# Fitting an antibody to a DnaA N-terminal domain

The site on this bacterial DnaA N-terminal domain-containing protein poses a mixed chemical problem. Leucines and a phenylalanine offer greasy surface, but they lie among charged and polar side chains. A binder must cover the first kind without stranding the second away from water. All structures and binding outcomes here are computed predictions, not measurements.

Target sequence: MSSESSKGNNPVLWEKLLNELEDKLQLGLLDRLRRVAAYHFEGDILILEPGTDQDREYFKGKAINQTLRLFAEKVAKVEKVRID

Starting antibody Fv: VH: QVQLQQSDAELVKPGASVKISCKASGYDLTGEDVHWVKQKPEQGLEWIGYIYISKNKPKYNEKFKGKATLTADKSSSTAYMQLNSLTSEDSAVYFCKMGLLDYWGQGTTLTVSS VL: DIVMTQSQKFMSTSLGNRVSVTCKASQNVYKFFAWFQQKPGQSPKTLIYSASYRDSGVPDRFTGSGSGTDFTLTINNVQSEDLAEYFCQQQYIMPLTFGGGTKLEIK

The prefixes H: and L: mark the binder's heavy and light chains, and unprefixed residues belong to the target. Numbering is sequential along each chain. Each trial is compared with the baseline, the best design so far, which changes only when a variant outperforms it.

## Trial 1

With H:G31A, L:Y49K and L:Y92K, the variant underperforms the starting design in silico by a wide margin. No reliable pose emerges. In the baseline, the H:Gly31 backbone hydrogen-bonds to Arg32, framework residue L:Tyr49 lies against Lys62, Ala63 and Gln66, and L:Tyr92 hydrogen-bonds to Lys74. Replacing both rings with lysines may sacrifice packing while bringing like charges together.

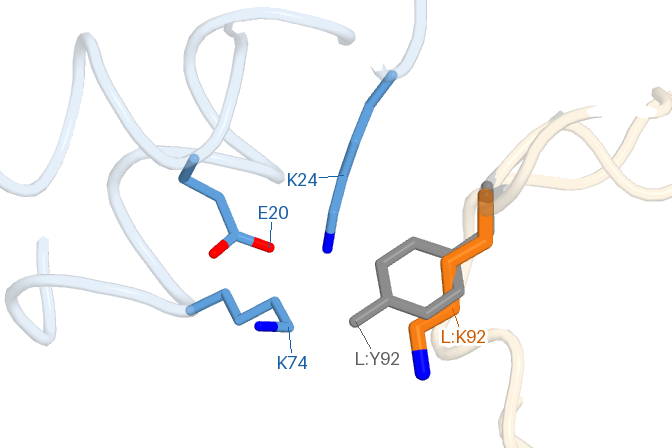
L:Y92K overlaid on the earlier pose near Glu20, Lys24 and Lys74, with the old side chain gray, the new one orange and target residues blue. These views use one predicted model apiece and draw its polar contacts as dashes; some don't hold up in repeat predictions, and the text doesn't count them.

## Trial 2

H:K55R, H:K57V, L:F32L and L:Y53N together outperform the baseline in silico and are carried forward. In CDR-H2, arginine preserves the salt bridge to Asp31, while valine offers Leu27 an uncharged, hydrophobic neighbor. L:Leu32 still covers Leu70 and Phe71, although L:Asn53 only grazes Gln66. New packing of L:Tyr92 on Phe71 and L:Ile93 on Lys24 may contribute, but no single mutation can be credited.

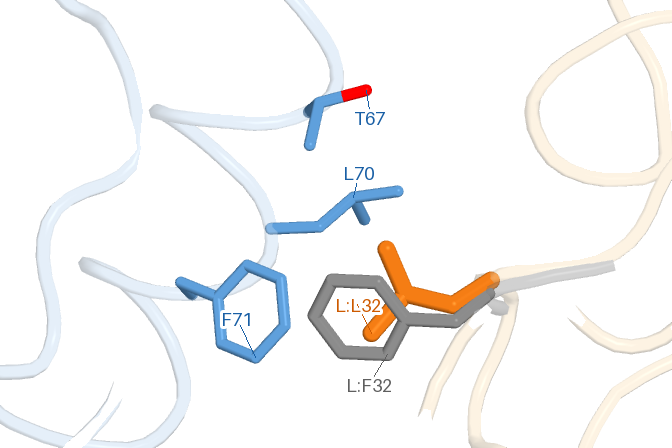
L:F32L beside Thr67, Leu70 and Phe71.

## Trial 3

The combination of H:Y52F, L:L32Y and L:S50V is expected to hurt. Without its hydroxyl, H:Phe52 keeps its packing but cannot hydrogen-bond to Asp31. L:Tyr32 gains a hydrogen bond to Glu20, and L:Val50 leaves Gln66 for Leu70. Meanwhile H:Val57 and H:Lys59 lose Leu27, and H:Arg55 approaches the like-charged Arg34. The costs around CDR-H2 may outweigh the gains.

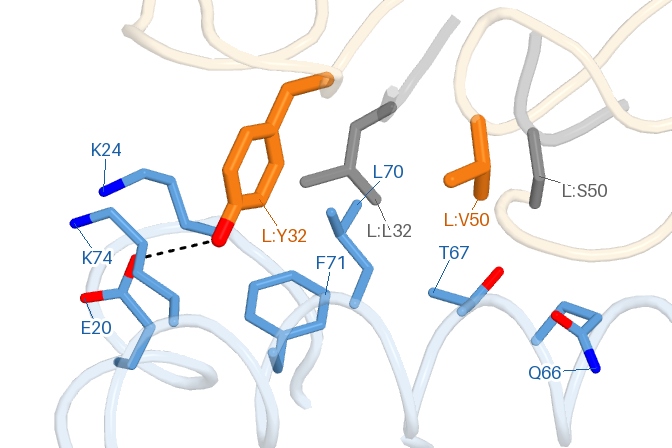
L:L32Y and L:S50V with Glu20, Gln66, Leu70, Phe71 and Lys74.

## Trial 4

H:G31R, H:E32V, H:Y50V and L:L32I are expected to hurt greatly. The complex cannot be modelled with confidence, so any explanation rests on the old contacts. The mutations remove the H:Glu32 salt bridge to Arg32 and add a positive charge beside it. Valine also lacks the hydroxyl with which H:Tyr50 bonds to the backbone of Leu25 and Leu27.

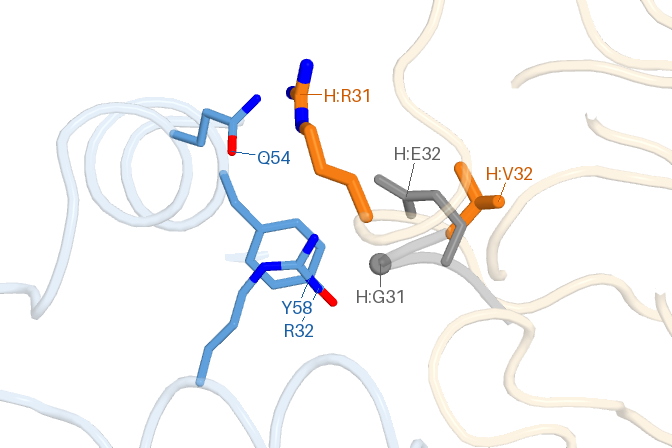
H:G31R and H:E32V overlaid on the earlier pose near Arg32, Gln54 and Tyr58.

## Trial 5

A variant bearing H:D33E, L:L32S and L:L96G underperforms severely in silico. Its placement is uncertain. H:Asp33, in CDR-H1, accepts hydrogen bonds from the backbone of Leu27 and Gly28, a geometry that the longer glutamate may not reproduce. Serine also withdraws hydrophobic cover from Leu70 and Phe71, and glycine removes a marginal contact with Leu25.

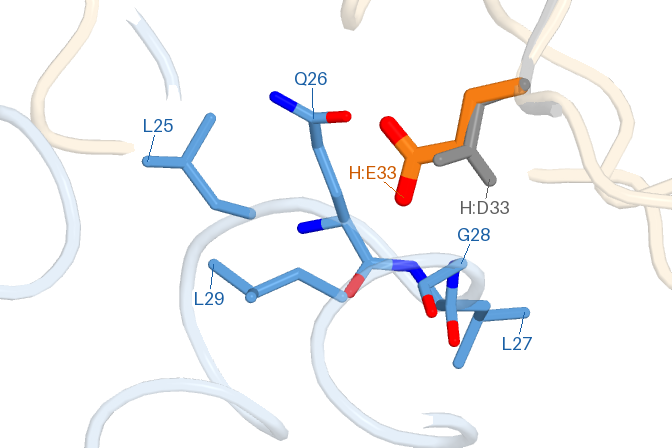
H:D33E overlaid on the earlier pose beside target residues Leu25 to Leu29.

## Trial 6

H:E32R, H:R55K and L:L96S are expected to help, and the variant becomes the baseline. H:Arg32 gives up the salt bridge to the target's Arg32 and rests against Tyr58, so that bridge appears dispensable. H:Lys55 keeps the pairing with Asp31. In CDR-L3, the smaller L:Ser96 packs against Leu25, which also gains framework H:Trp47 as a neighbor, while H:Tyr50 bonds to the Lys24 backbone. Better seating of this target loop may offset the lost hydrogen bond between L:Tyr92 and Lys74.

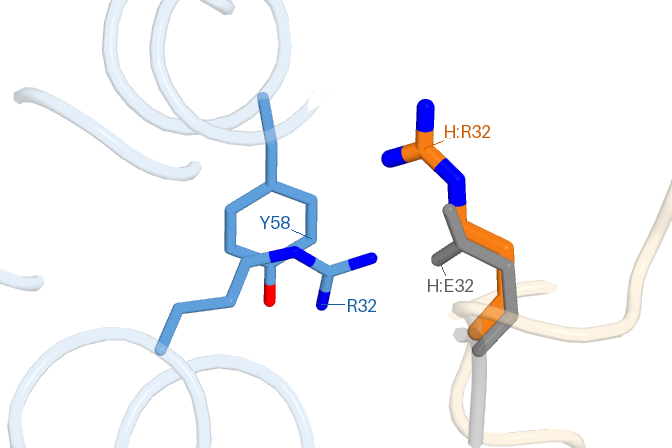
H:E32R near the target's Arg32 and Tyr58.

## Trial 7

Adding H:D28S, H:R32E and L:L32F gives a design that outperforms the baseline in silico and replaces it. Neither aspartate nor serine at H:28 contacts the target consistently. The restored H:Glu32 merely brushes Tyr58, without recovering its salt bridge. L:Phe32 covers Leu70 and Phe71 as leucine does, and H:Leu100 trades Leu25 for Thr67. These modest changes do not clearly explain the gain.

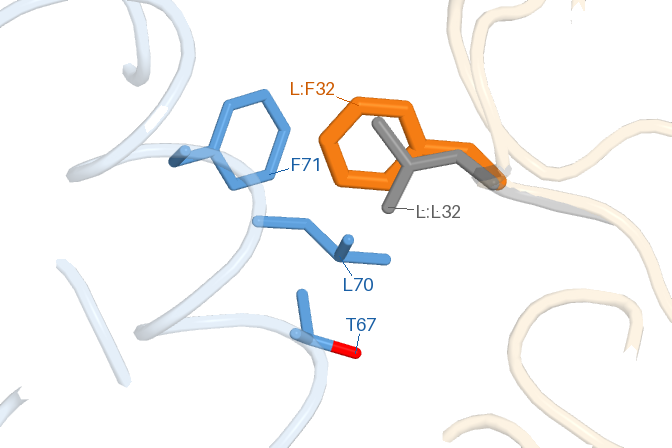
L:L32F beside Thr67, Leu70 and Phe71.

## Trial 8

H:E32I, H:Y50W, H:L100D and L:I93L together are expected to hurt substantially. Tryptophan retains contact with Leu25 and Leu27 but loses the tyrosine's bond to the Lys24 backbone. In CDR-H3, H:Asp100 abandons Gln26 and Thr67 for Tyr58, putting a charge where a hydrocarbon had fitted. H:Ile32 makes scant contact with Arg32, and L:Leu93 packs against Lys24, apparently without compensating.

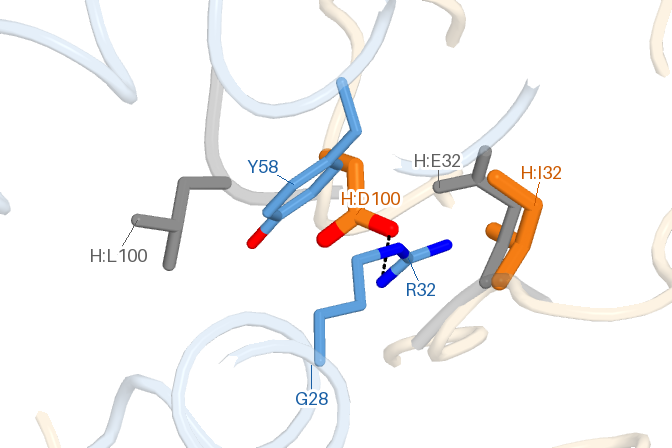
H:L100D and H:E32I near Gly28, Arg32 and Tyr58, with the old binder overlaid on the new pose.

## Trial 9

With H:Y50H, L:F32I, L:N53D and L:S96N, the design underperforms heavily in silico. The shorter H:His50 keeps Leu25 but loses Leu27 and the Lys24 backbone bond. Leu25 also loses steady contact with L:96 and H:Trp47. L:Ile32 preserves its hydrophobic partners and L:Asp53 hydrogen-bonds to Gln66, so the loosened grip around Leu25 is a plausible cause.

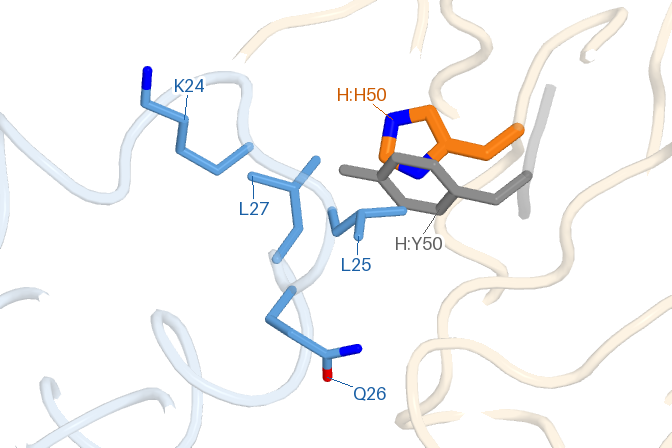
H:Y50H beside Lys24, Leu25, Gln26 and Leu27.

## Trial 10

H:D33L, H:K55S and L:S96Y are expected to hurt badly. The prediction settles on no dependable arrangement. Leucine cannot accept the backbone hydrogen bonds from Leu27 and Gly28, serine cannot form a salt bridge with Asp31, and tyrosine may crowd Leu25. Any of these could be responsible.

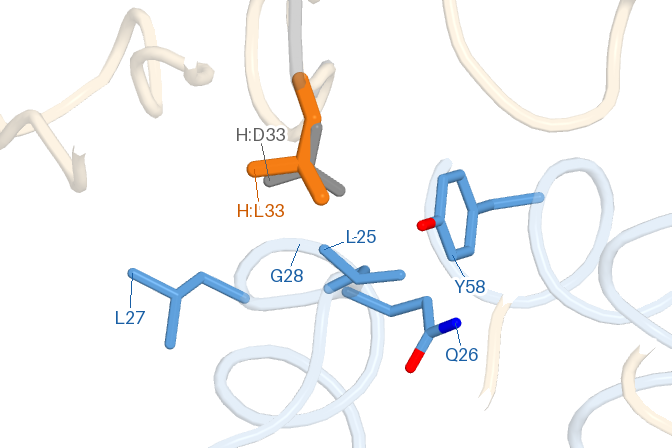
H:D33L overlaid on the earlier pose near Leu25, Gln26, Leu27, Gly28 and Tyr58.

## Trial 11

The variant carrying H:G31L, L:I93R and L:S96Q underperforms by a large margin in silico. Much of the interface looks intact: H:Leu31 keeps the backbone bond to Arg32 and adds packing, H:Glu32 regains its salt bridge, and L:Gln96 still meets Leu25. The visible liability is L:Arg93, whose charge lies close to Lys24, though repulsion may be only part of the explanation.

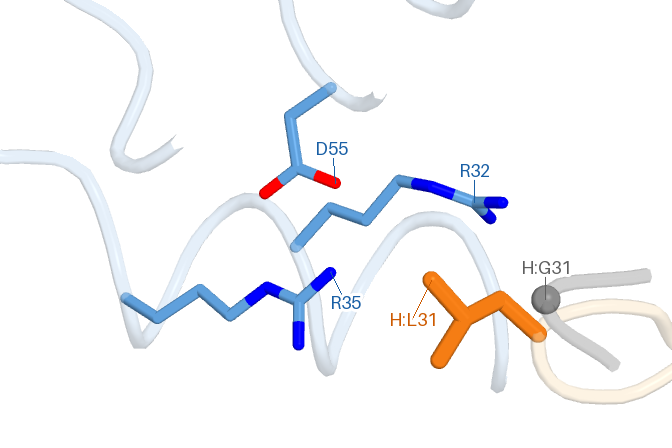
H:G31L near Arg32, Arg35 and Asp55.

## Trial 12

H:G99F, L:F32I and L:S96H are expected to hurt. H:Phe99 creates a contact with Gln26, H:His35 hydrogen-bonds to that glutamine, and L:Ile32 still covers Leu70 and Phe71. However, Leu25 loses its packing with L:96, H:His35 and H:Trp47, and H:Tyr50 releases the Lys24 backbone. Contacts with Gln26 seem a poor exchange for enclosing Leu25.

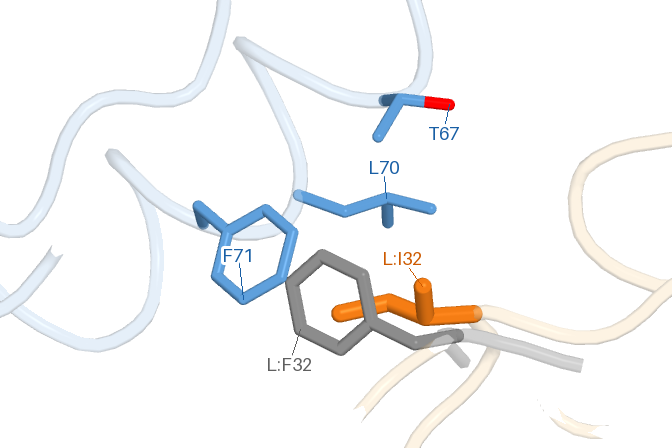
L:F32I beside Thr67, Leu70 and Phe71.

## Trial 13

Together, H:Y50D, H:K55F, H:L101I and L:Y49F underperform in silico. H:Asp50 scarcely reaches Leu25 and loses the tyrosine's other contacts, while H:Phe55 touches Asp31 without balancing its charge. L:Phe49 retains the packing on Lys62, Ala63 and Gln66, and H:Ile101 gains Ala63. The CDR-H2 losses are therefore the likelier cause.

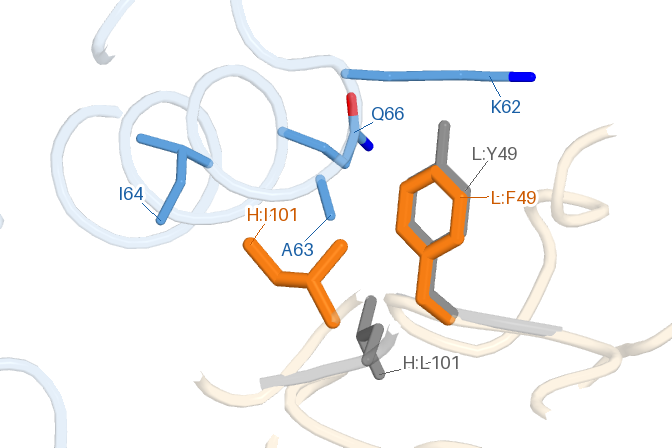
L:Y49F and H:L101I near Lys62, Ala63, Ile64 and Gln66.

## Trial 14

L:Y30R, L:N53D and L:S96E are expected to hurt considerably. Contacts alone do not account for this, since L:Arg30 still meets Lys74, L:Glu96 still meets Leu25, and L:Asp53 gains a hydrogen bond to Gln66. Chemistry suggests two possible costs: arginine lies beside another positive charge, and a carboxylate may shed water to sit against leucine.

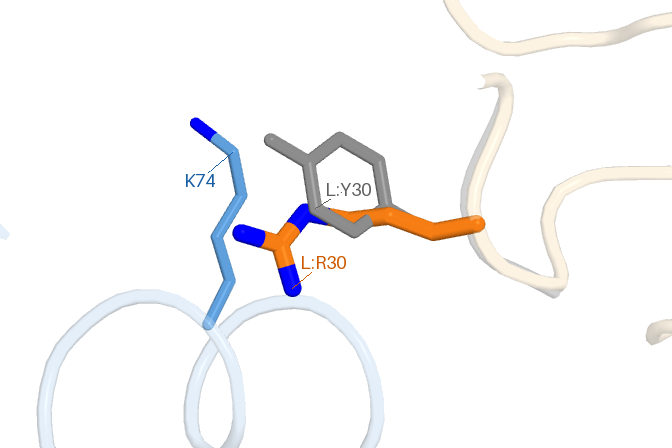
L:Y30R beside Lys74.

## Trial 15

The set L:Y49S, L:S50A, L:Y92L and L:M94G underperforms the baseline in silico. Every replacement is smaller. L:Ser49 hydrogen-bonds to Gln66 but forfeits the ring's broad packing, and L:Ala50 only skims Gln66 and Leu70. L:Leu92 loses Lys74, while L:Gly94 loses Asp23 and most of its contact with Leu25. A new backbone bond between L:Arg54 and Lys62 apparently cannot repay the lost coverage.

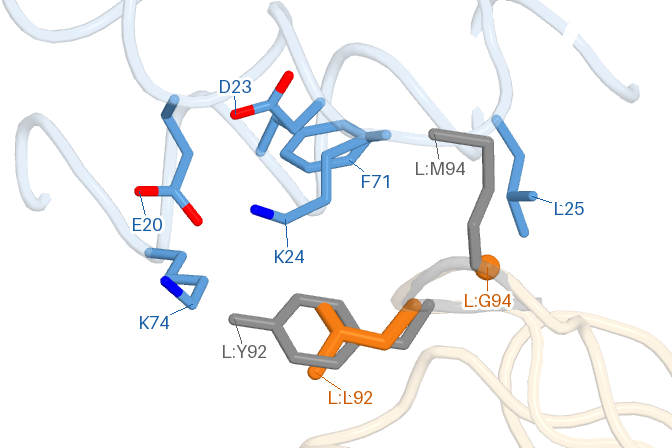
L:Y92L and L:M94G with Asp23, Lys24, Leu25, Phe71 and Lys74.

## Trial 16

H:G31R, H:L100P and L:S56N are expected to hurt markedly. H:Arg31 loses the backbone bond to the target's Arg32. H:Pro100 exchanges Gln26 and Thr67 for Ile64 and may constrain CDR-H3, while L:Asn56 loses the serine's hydrogen bond to Lys62. H:Tyr50 gains a bond to the Leu27 backbone, but the scattered losses appear to dominate.

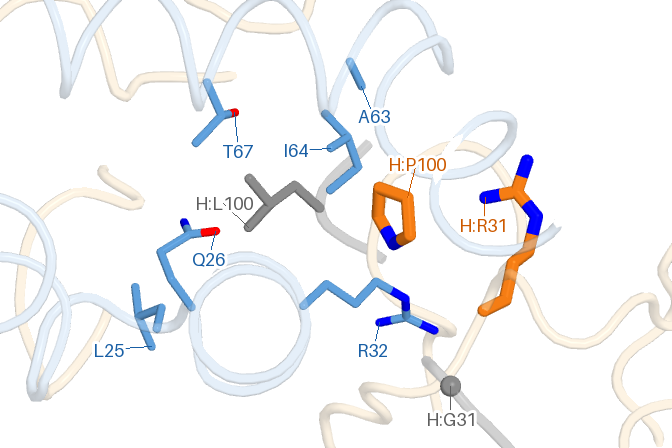
H:L100P and H:G31R with Gln26, Arg32, Ile64 and Thr67.

## The resulting design

The best design is the baseline from trial 7, which far outperforms the start in silico and has a confidently predicted interface. After reversions, it differs from the start by H:D28S, H:K57V, L:Y53N and L:L96S.

Final sequence: VH: QVQLQQSDAELVKPGASVKISCKASGYSLTGEDVHWVKQKPEQGLEWIGYIYISKNVPKYNEKFKGKATLTADKSSSTAYMQLNSLTSEDSAVYFCKMGLLDYWGQGTTLTVSS VL: DIVMTQSQKFMSTSLGNRVSVTCKASQNVYKFFAWFQQKPGQSPKTLIYSASNRDSGVPDRFTGSGSGTDFTLTINNVQSEDLAEYFCQQQYIMPSTFGGGTKLEIK

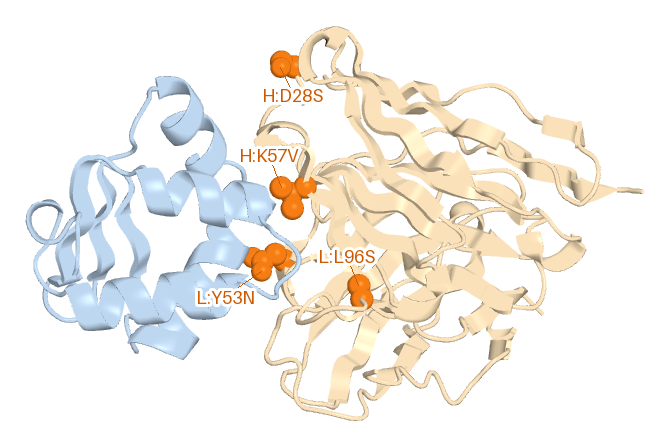
The final complex, with the target pale blue, the binder pale orange and side chains that differ from the start as orange spheres.

## What this target wants from a binder

Because mutations always come in groups, these preferences are inferences. The predictions favor a close fit around the target's Lys24–Gly28 segment. H:Asp33 and H:Tyr50 supply hydrogen bonds to its backbone. H:His35, H:Trp47, H:Tyr50, L:Met94 and a small serine at L:96 surround Leu25, while H:Tyr52 and H:Val57 cover Leu27. Asp31 is best served by the H:Tyr52 hydroxyl and a lysine or arginine at H:55.

Along the Lys62–Lys74 helix, the predictions favor phenylalanine or leucine at L:32 against Leu70 and Phe71, aromatic rings at L:30, L:49 and L:92, and leucine at H:100 between Gln26 and Thr67.

They disfavor variants that replace H:Gly31, H:Asp33 or H:Tyr50, put bulky polar or charged groups at L:96, or add positive charge beside the target's lysines. An extra hydrogen bond or salt bridge elsewhere is not expected to make up for those changes.